Editing a nanobody against a Microbacterium siderophore-interacting protein

The starting design is a 118-residue nanobody that sets all three of its binding loops, CDR1 to CDR3, against a siderophore-interacting protein from Microbacterium. All structures and outcomes here are computed predictions, untested by experiment.

Target sequence: MTTPLGSAWARSVWGRSARRRSALDALRDAVADGRAEVVAETLHRAVTLVVDGGGRVSAPLAPVRGRHAAAAALVDVLPRDAGTAATVASVNGAPALVVRRGAEVVAVVVTALRGRRIAMMWVVVNPDKLVHWNRSS

Starting nanobody: QVQLVESGGGLVQAGGSLRLSCAASGSIDSVEIMGWYRQAPGKERELVAAIPTYMPFPYYADSVKGRFTISRDNAKNTVYLQMNSLKPEDTAVYYCAAGNNPYDMDYWGQGTQVTVSS

Co-folded model of the target and the binder:
Amino acid sequence: MTTPLGSAWARSVWGRSARRRSALDALRDAVADGRAEVVAETLHRAVTLVVDGGGRVSAPLAPVRGRHAAAAALVDVLPRDAGTAATVASVNGAPALVVRRGAEVVAVVVTALRGRRIAMMWVVVNPDKLVHWNRSS
Amino acid sequence: QVQLVESGGGLVQAGGSLRLSCAASGSIDSVEIMGWYRQAPGKERELVAAIPTYMPFPYYADSVKGRFTISRDNAKNTVYLQMNSLKPEDTAVYYCAAGNNPYDMDYWGQGTQVTVSS
């Protein structure tokens, strides 16, 4: 009888994705609001933000630690002009925050949770790393 | 509970290469990031390289960019650190770690010594 183990496995994977999606939905809404204090409310106290700008995008060169500093850095780094929209979308089978300008992906935020709050934000704005997502979409 | 086992350390002359391996076992379904760290005598442990288990976005410390490469084999639950162009200042105990925040990892290996002679 293999069905019970497969079902438990599938529900476990689904549960993790749903929790990550819920945290990302909160982050998306906070980023759309544009105020760093609202973003900070989604973050773990010990959060770390890392930005990969590839040397071509103005971005912090070192990890940013702490909910308030990380929130301010995220708001500063993410594109938010009139042509951009942030959504929670599937990237490699897991939800991530994806920022698009038209059809073009211009940023991806990969997160890890500690409990129900975001403890790590891996922000990719490096055009060279985004080409695979833009080419395949 | 996650167990991490490092291998591949040793003594090498400056300019040489080593490849470290870290095999992960146990309850690894919750592990989203694996990384390599090092600690030289009298210094704090520092992040060398990290990679998400579900994304192809490796991170490297500036001191090792272009010389070190992190990779993973998800079928074997193993991450590797290819270290090229080694310098005496790379001498340290190298640790594998796993968790969900590379600046606050939950699980650590025992460490493997890397010694680079001038």

Residues are numbered sequentially along each chain, not by an antibody scheme. In CDR2, Pro52, Tyr54, Met55, Phe57 and Tyr59 cover a largely hydrophobic patch that includes the target's Val91, Ala94, Val110, Trp122 and Val124. In CDR3, Pro102 rests on the target's Met120, and Tyr103 on the target's Thr48 and Pro63. Salt bridges join the binder's Glu32 to the target's Arg20, and the binder's Asp104 and Asp106 to the target's Arg114.

Each trial edits the best nanobody so far, called the reference, which is at first the starting design.

1. The edits are threonine in place of Asp29 and tryptophan in place of Tyr54, and the predicted hold on the target is looser. Asp29 only grazes the target's Arg16, whereas Tyr54 lies against the target's Ala94 and Val110 and hydrogen-bonds to its Thr111 backbone. The larger indole may fit poorly there, but the variant has no reliable pose and the two edits cannot be separated. Neither is kept.

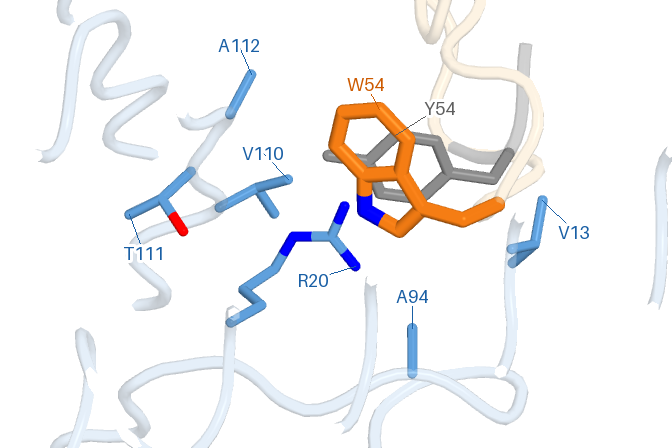
Tryptophan (orange) in place of Tyr54 (gray), with target residues in blue, including Ala94, Val110 and Thr111. Each close-up shows one of several predicted models, with close polar atoms joined by dashes; the description keeps to bonds found in a majority of the models.

2. The variant with phenylalanine in place of Pro56 and serine in place of Pro102 is predicted to bind more weakly. Pro56 has no stable contact, while Pro102 lies on the target's Met120. Losing both prolines may loosen the loops, and serine offers methionine less nonpolar surface, though no dependable pose confirms either idea. The reference stands.

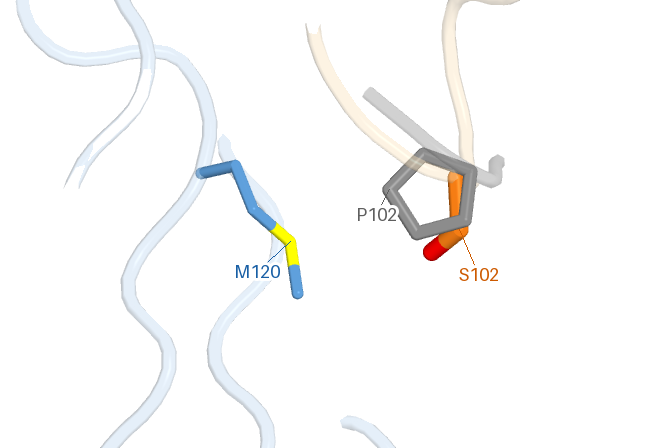
Serine in place of Pro102, overlaid on the reference pose beside the target's Met120.

3. With alanine in place of Asp104, predicted binding deteriorates relative to the reference. Asp104 holds the target's Arg114 through a salt bridge and a backbone hydrogen bond. The variant cannot be placed with confidence, but a methyl group cannot pair with arginine, so the lost charge is a plausible cause. Aspartate stays.

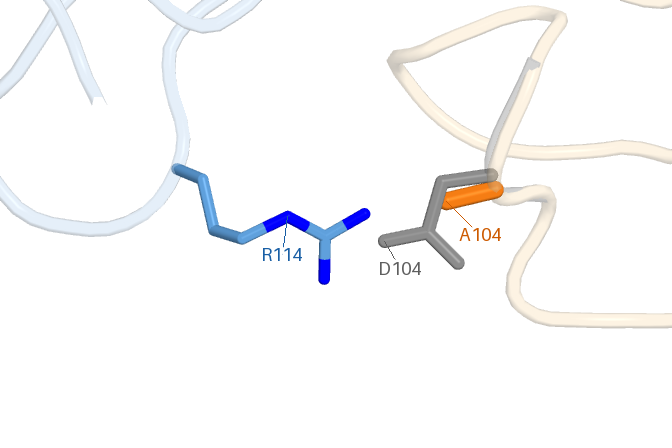
Alanine in place of Asp104, overlaid on the reference pose beside the target's Arg114.

4. The variant with alanine in place of Pro102 and glycine in place of Asp104 is expected to perform worse than the reference. The edits remove the ring that meets the target's Met120 and the carboxylate that meets its Arg114. Both could also make CDR3 more flexible. No reliable pose emerges, and the pair is dropped.

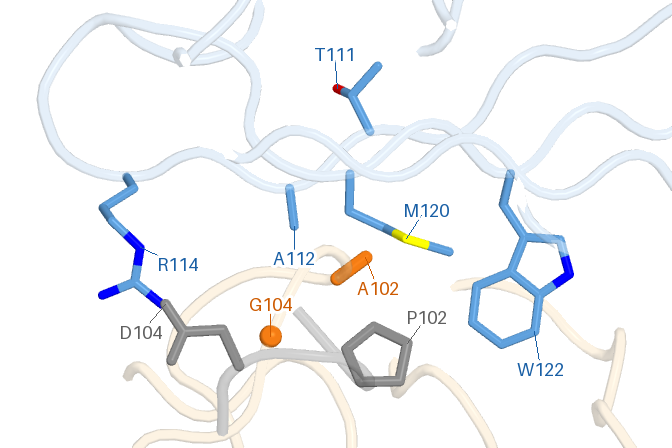
Alanine in place of Pro102 and glycine in place of Asp104, overlaid on the reference pose near the target's Arg114, Met120 and Trp122.

5. For threonine in place of Asp29 with valine in place of Pro56, the computed outcome is negative for binding. Neither original residue has much contact with the target, and the variant's placement is uncertain, so the contacts do not explain the loss. The starting design remains the reference.

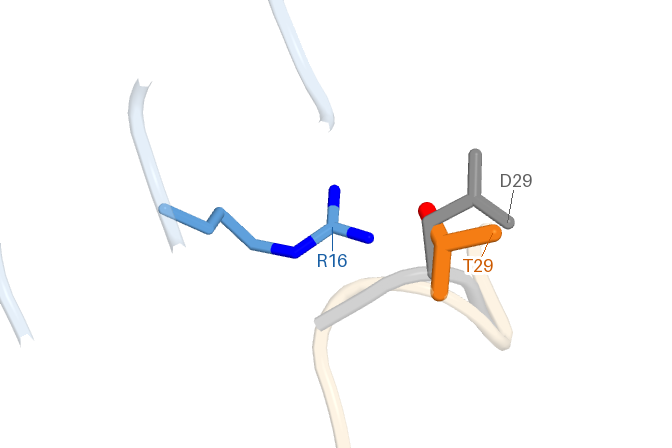
Threonine in place of Asp29, overlaid on the reference pose beside the target's Arg16.

6. The edits are phenylalanine in place of Tyr54 and aspartate in place of Pro56, and the predicted hold is far tighter. Position 54 gives up its hydrogen bonds, and its ring now lies against the target's Arg20 and Ala94. Asp56 takes over backbone hydrogen bonding to the target's Asn92, perhaps helped by the amide hydrogen that proline lacks. The pose shifts: the binder's Glu32 and Asn100 gain hydrogen bonds to the backbone of the target's Leu113, while the binder's Phe57 leaves the target's Lys129. The credit belongs to the pair, and this variant becomes the reference.

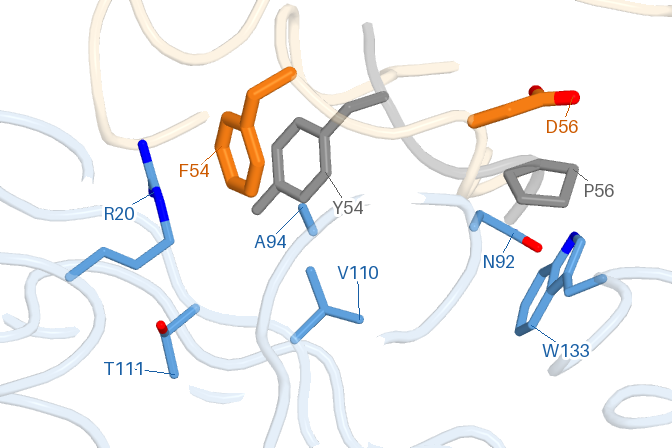
Phenylalanine in place of Tyr54 and aspartate in place of Pro56, with the target's Arg20, Asn92, Ala94 and Thr111.

7. The variant with tyrosine in place of Ile33 is predicted to bind far more weakly. Ile33, in CDR1, nestles among the target's Ala112, Met120 and Trp122. Tyrosine keeps only the last of these and hydrogen-bonds to the target's Thr111 backbone, with the nanobody in a different pose. The site probably suits a compact aliphatic group better than a long phenol. Isoleucine stays.

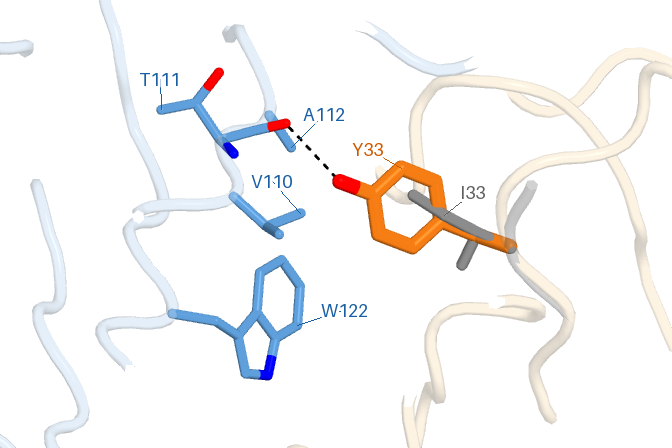
Tyrosine in place of Ile33 near the target's Thr111, Ala112 and Trp122, with the reference overlaid on the variant's pose.

8. With tryptophan in place of Ile33 and arginine in place of Asn101, predicted binding deteriorates sharply. In the reference, Asn101 of CDR3 hydrogen-bonds to the target's Thr48 and to the backbone of its Ala46 and Ala119. Arginine may be too long to reproduce these bonds, and tryptophan may crowd the isoleucine's site. There is no trustworthy pose to check, and both edits are discarded.

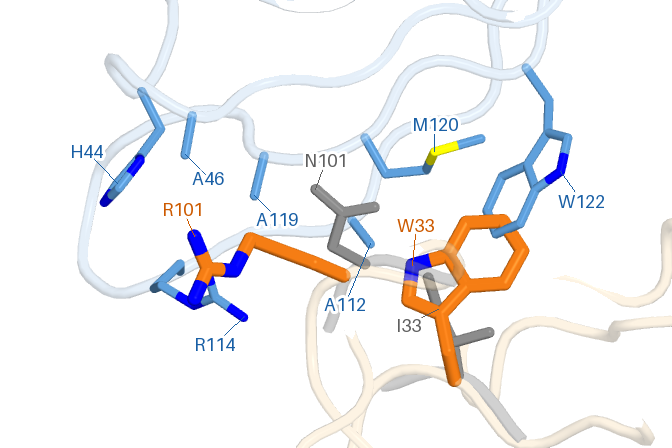
Tryptophan in place of Ile33 and arginine in place of Asn101, overlaid on the reference pose near the target's Ala46, Ala112, Ala119 and Trp122.

9. The variant with leucine in place of Tyr103 is expected to perform far worse than the reference. Tyr103 spans the target's Thr48, Val50, Pro63 and Arg65, with a backbone hydrogen bond to that arginine. Leucine retains only the packing with the threonine and arginine, which suggests that this surface needs the breadth of a ring. A new contact between the binder's Ile28 and the target's Trp9 does not compensate, and tyrosine stays.

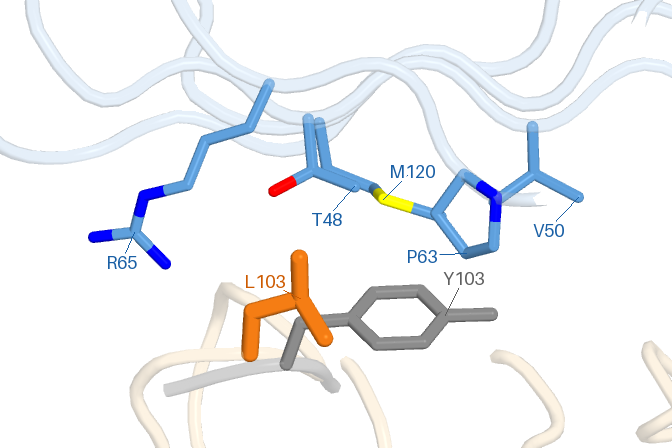
Leucine in place of Tyr103, with the target's Thr48, Val50, Pro63 and Arg65.

10. For isoleucine in place of Pro58, the computed outcome is positive for binding. Neither residue touches the target consistently, so the effect is probably indirect, perhaps through the backbone of CDR2. Elsewhere, the binder's Ile28 settles on the target's Ala8 and Trp9, and the binder's Asp29 gains a backbone hydrogen bond to the target's Ser12. The binder's Asp104 loses its salt bridge and hydrogen bond to the target's Arg114. This variant becomes the reference.

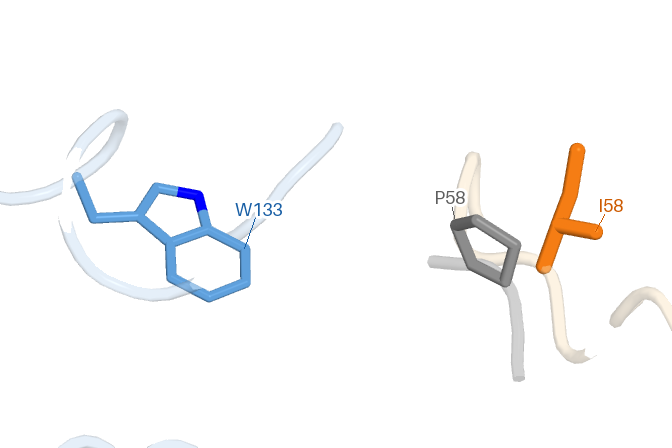
Isoleucine in place of Pro58, with the target's Trp133.

11. The edit is leucine in place of Pro52, and the predicted hold is far looser. Pro52 rests on the target's Trp122. Leucine keeps that contact and also reaches the target's Val110, but the nanobody adopts a different pose. In this sequence context, the added contact may come at the expense of the wider fit. The reference stands.

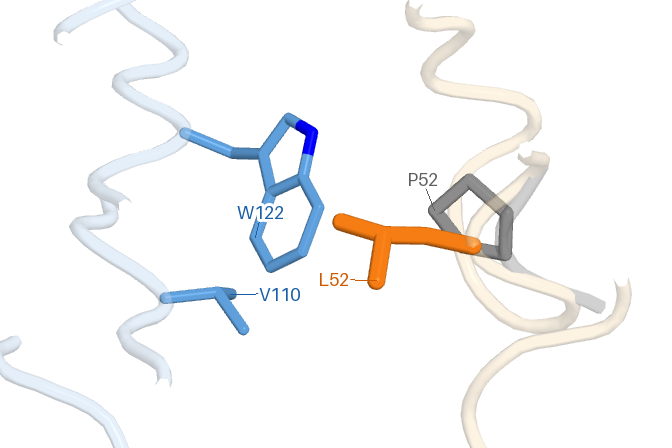
Leucine in place of Pro52 near the target's Val110 and Trp122, with the reference overlaid on the variant's pose.

12. The variant with alanine in place of Asp104, now made from the current reference, is predicted to bind far more weakly. Here Asp104 only brushes the target's Arg114, and the variant has no reliable pose, so direct contacts do not explain so large a loss. Longer-range attraction or an influence on loop shape may matter. Aspartate again stays.

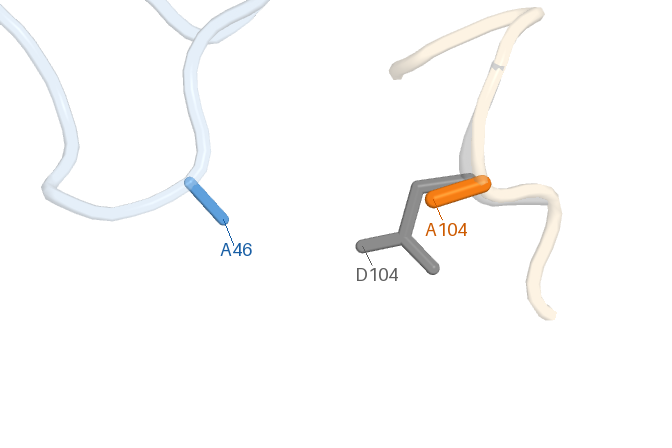
Alanine in place of Asp104, overlaid on the reference pose with the target's Ala46.

13. With phenylalanine in place of Asn100 and glycine in place of Tyr103, predicted binding deteriorates greatly. Asn100 lies against the target's Leu113 and hydrogen-bonds to its backbone, a bond that a phenyl ring cannot make. Glycine removes the side chain covering the target's Thr48, Val50, Pro63 and Met120. Either loss could be responsible, and the variant's pose is uncertain. Neither edit is kept.

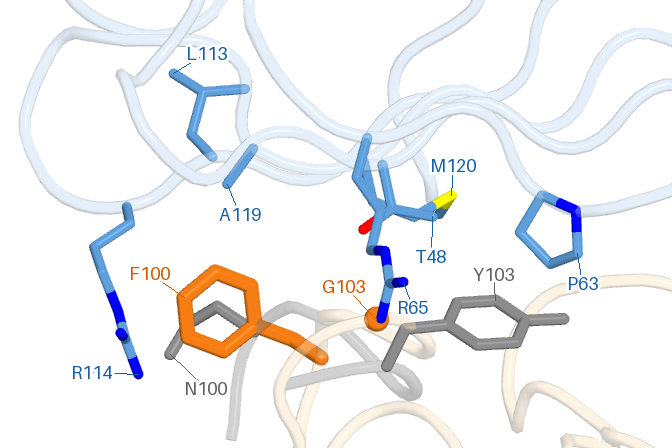
Phenylalanine in place of Asn100 and glycine in place of Tyr103, with the target's Thr48, Pro63, Leu113 and Met120.

14. The variant with valine in place of Ile28 and serine in place of Phe54 is expected to perform far worse than the reference. Both original residues meet helical parts of the target: Ile28 touches the target's Ala8 and Trp9, and Phe54 the target's Val13 and Arg20. The smaller replacements probably bury less nonpolar surface, although the variant cannot be reliably placed. Both are dropped.

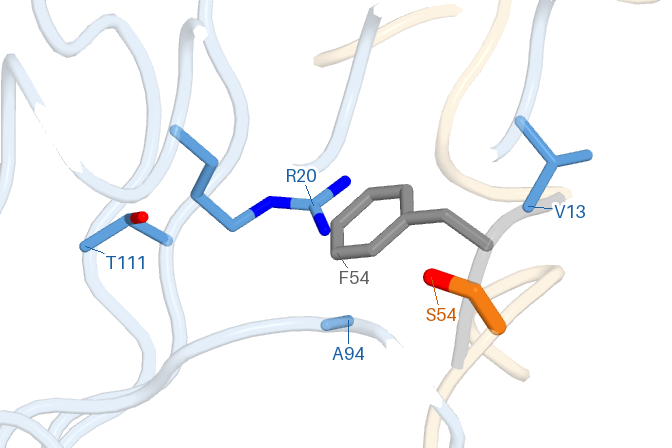
Serine in place of Phe54, with the target's Val13, Arg20, Ala94 and Thr111.

15. For serine in place of Asp29 with alanine in place of Asp104, the computed outcome is strongly negative for binding. Asp29 makes a backbone hydrogen bond to the target's Ser12, and no dependable pose shows whether serine preserves it. The alanine edit alone causes a large loss in trial 12, so little can be learned about the serine. The reference stands.

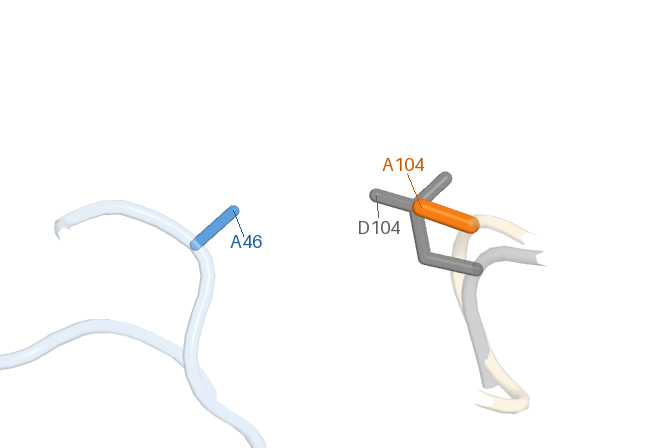
Alanine in place of Asp104, superimposed on the reference pose with the target's Ala46.

16. The edits are leucine in place of Pro52 and tryptophan in place of Tyr59, and the predicted hold is tighter. Leu52 rests on the target's Trp122 as proline does. Tyr59 only skims that residue, and Trp59 lightly touches both it and the target's Val50. Nearby, the binder's Met55 gains contact with the target's Val91. Leucine alone fares far worse on this same reference in trial 11, so Trp59 changes how it is tolerated, though such light contacts do not show why. Tryptophan's effect by itself is unknown. The pair is carried into the new reference.

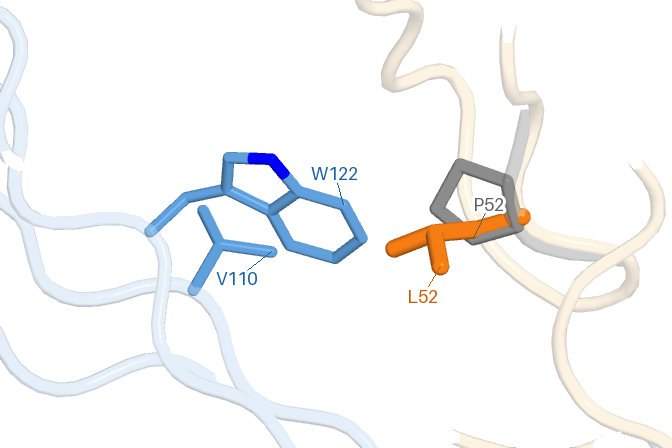
Leucine in place of Pro52, with the target's Val110 and Trp122.

17. The variant with arginine in place of Leu52 and isoleucine in place of Phe54 is predicted to bind far more weakly. Arginine brings a charge to a nonpolar contact with the target's Trp122, and isoleucine lacks the flat ring that lies against the target's Val13, Arg20 and Ala94. Either could spoil the fit, but the variant gives no reliable pose. Neither edit is kept.

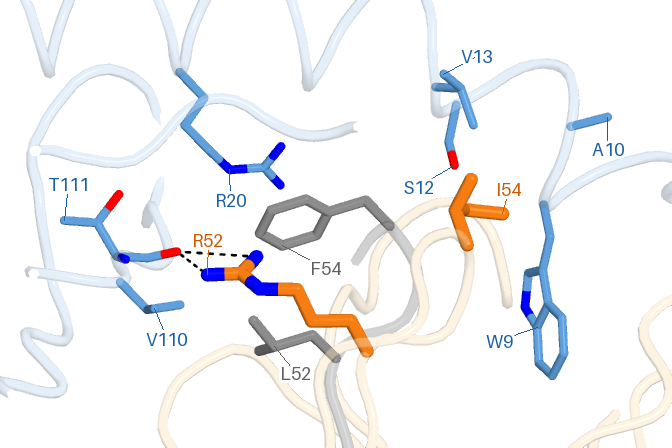
Arginine in place of Leu52 and isoleucine in place of Phe54, with the target's Trp9, Val13, Arg20 and Val110.

The best design overall is that of trial 16, which is predicted to bind far better than the start. Its edits all lie in CDR2: Leu52, Phe54, Asp56, Ile58 and Trp59.

Final nanobody: QVQLVESGGGLVQAGGSLRLSCAASGSIDSVEIMGWYRQAPGKERELVAAILTFMDFIWYADSVKGRFTISRDNAKNTVYLQMNSLKPEDTAVYYCAAGNNPYDMDYWGQGTQVTVSS

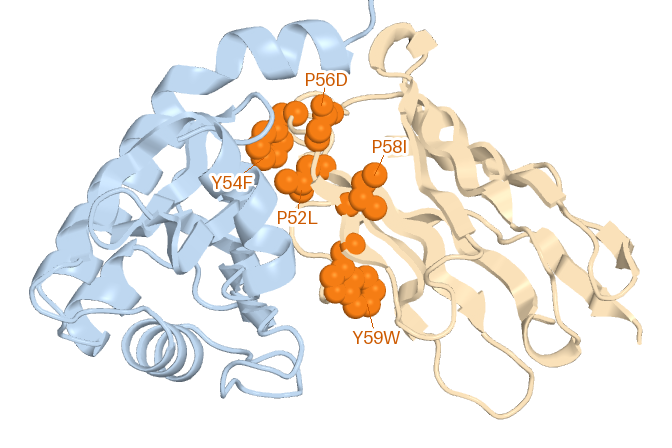
The whole final complex, with the target in pale blue, the binder in pale orange and the side chains that differ from the start as orange spheres.

The predictions favor a binder that covers the target's hydrophobic strands with well-sized nonpolar groups. The binder's Ile33, Leu52, Phe57 and Pro102 gather around the target's Trp122, while the binder's Met55 covers the target's Val91, Ala94 and Val110. Single edits support compact isoleucine at binder position 33 and a broad aromatic ring at 103. The target's helical Trp9 is another center of contact, met by the binder's Ile28, Met34 and Thr53 and by framework residues. In CDR2, the favored choices are isoleucine at 58 and two pairs, Phe54 with Asp56 and Leu52 with Trp59.

Around this core, the predictions favor short amides at binder positions 100 and 101, which hydrogen-bond to the target's backbone, and acidic groups facing its arginines. The binder's Glu32 pairs with the target's Arg16 and Arg20, and in the final complex the binder's Asp104 and Asp106 both pair with the target's Arg114. Of these polar positions, only 104 is tested alone. The predictions argue against removing that acid, putting a bulky ring at 33, shrinking 103, or using Leu52 without Trp59. On the weaker evidence of paired edits, they also discourage replacing Pro102, giving up the ring at 54, and placing arginine at 52 or 101.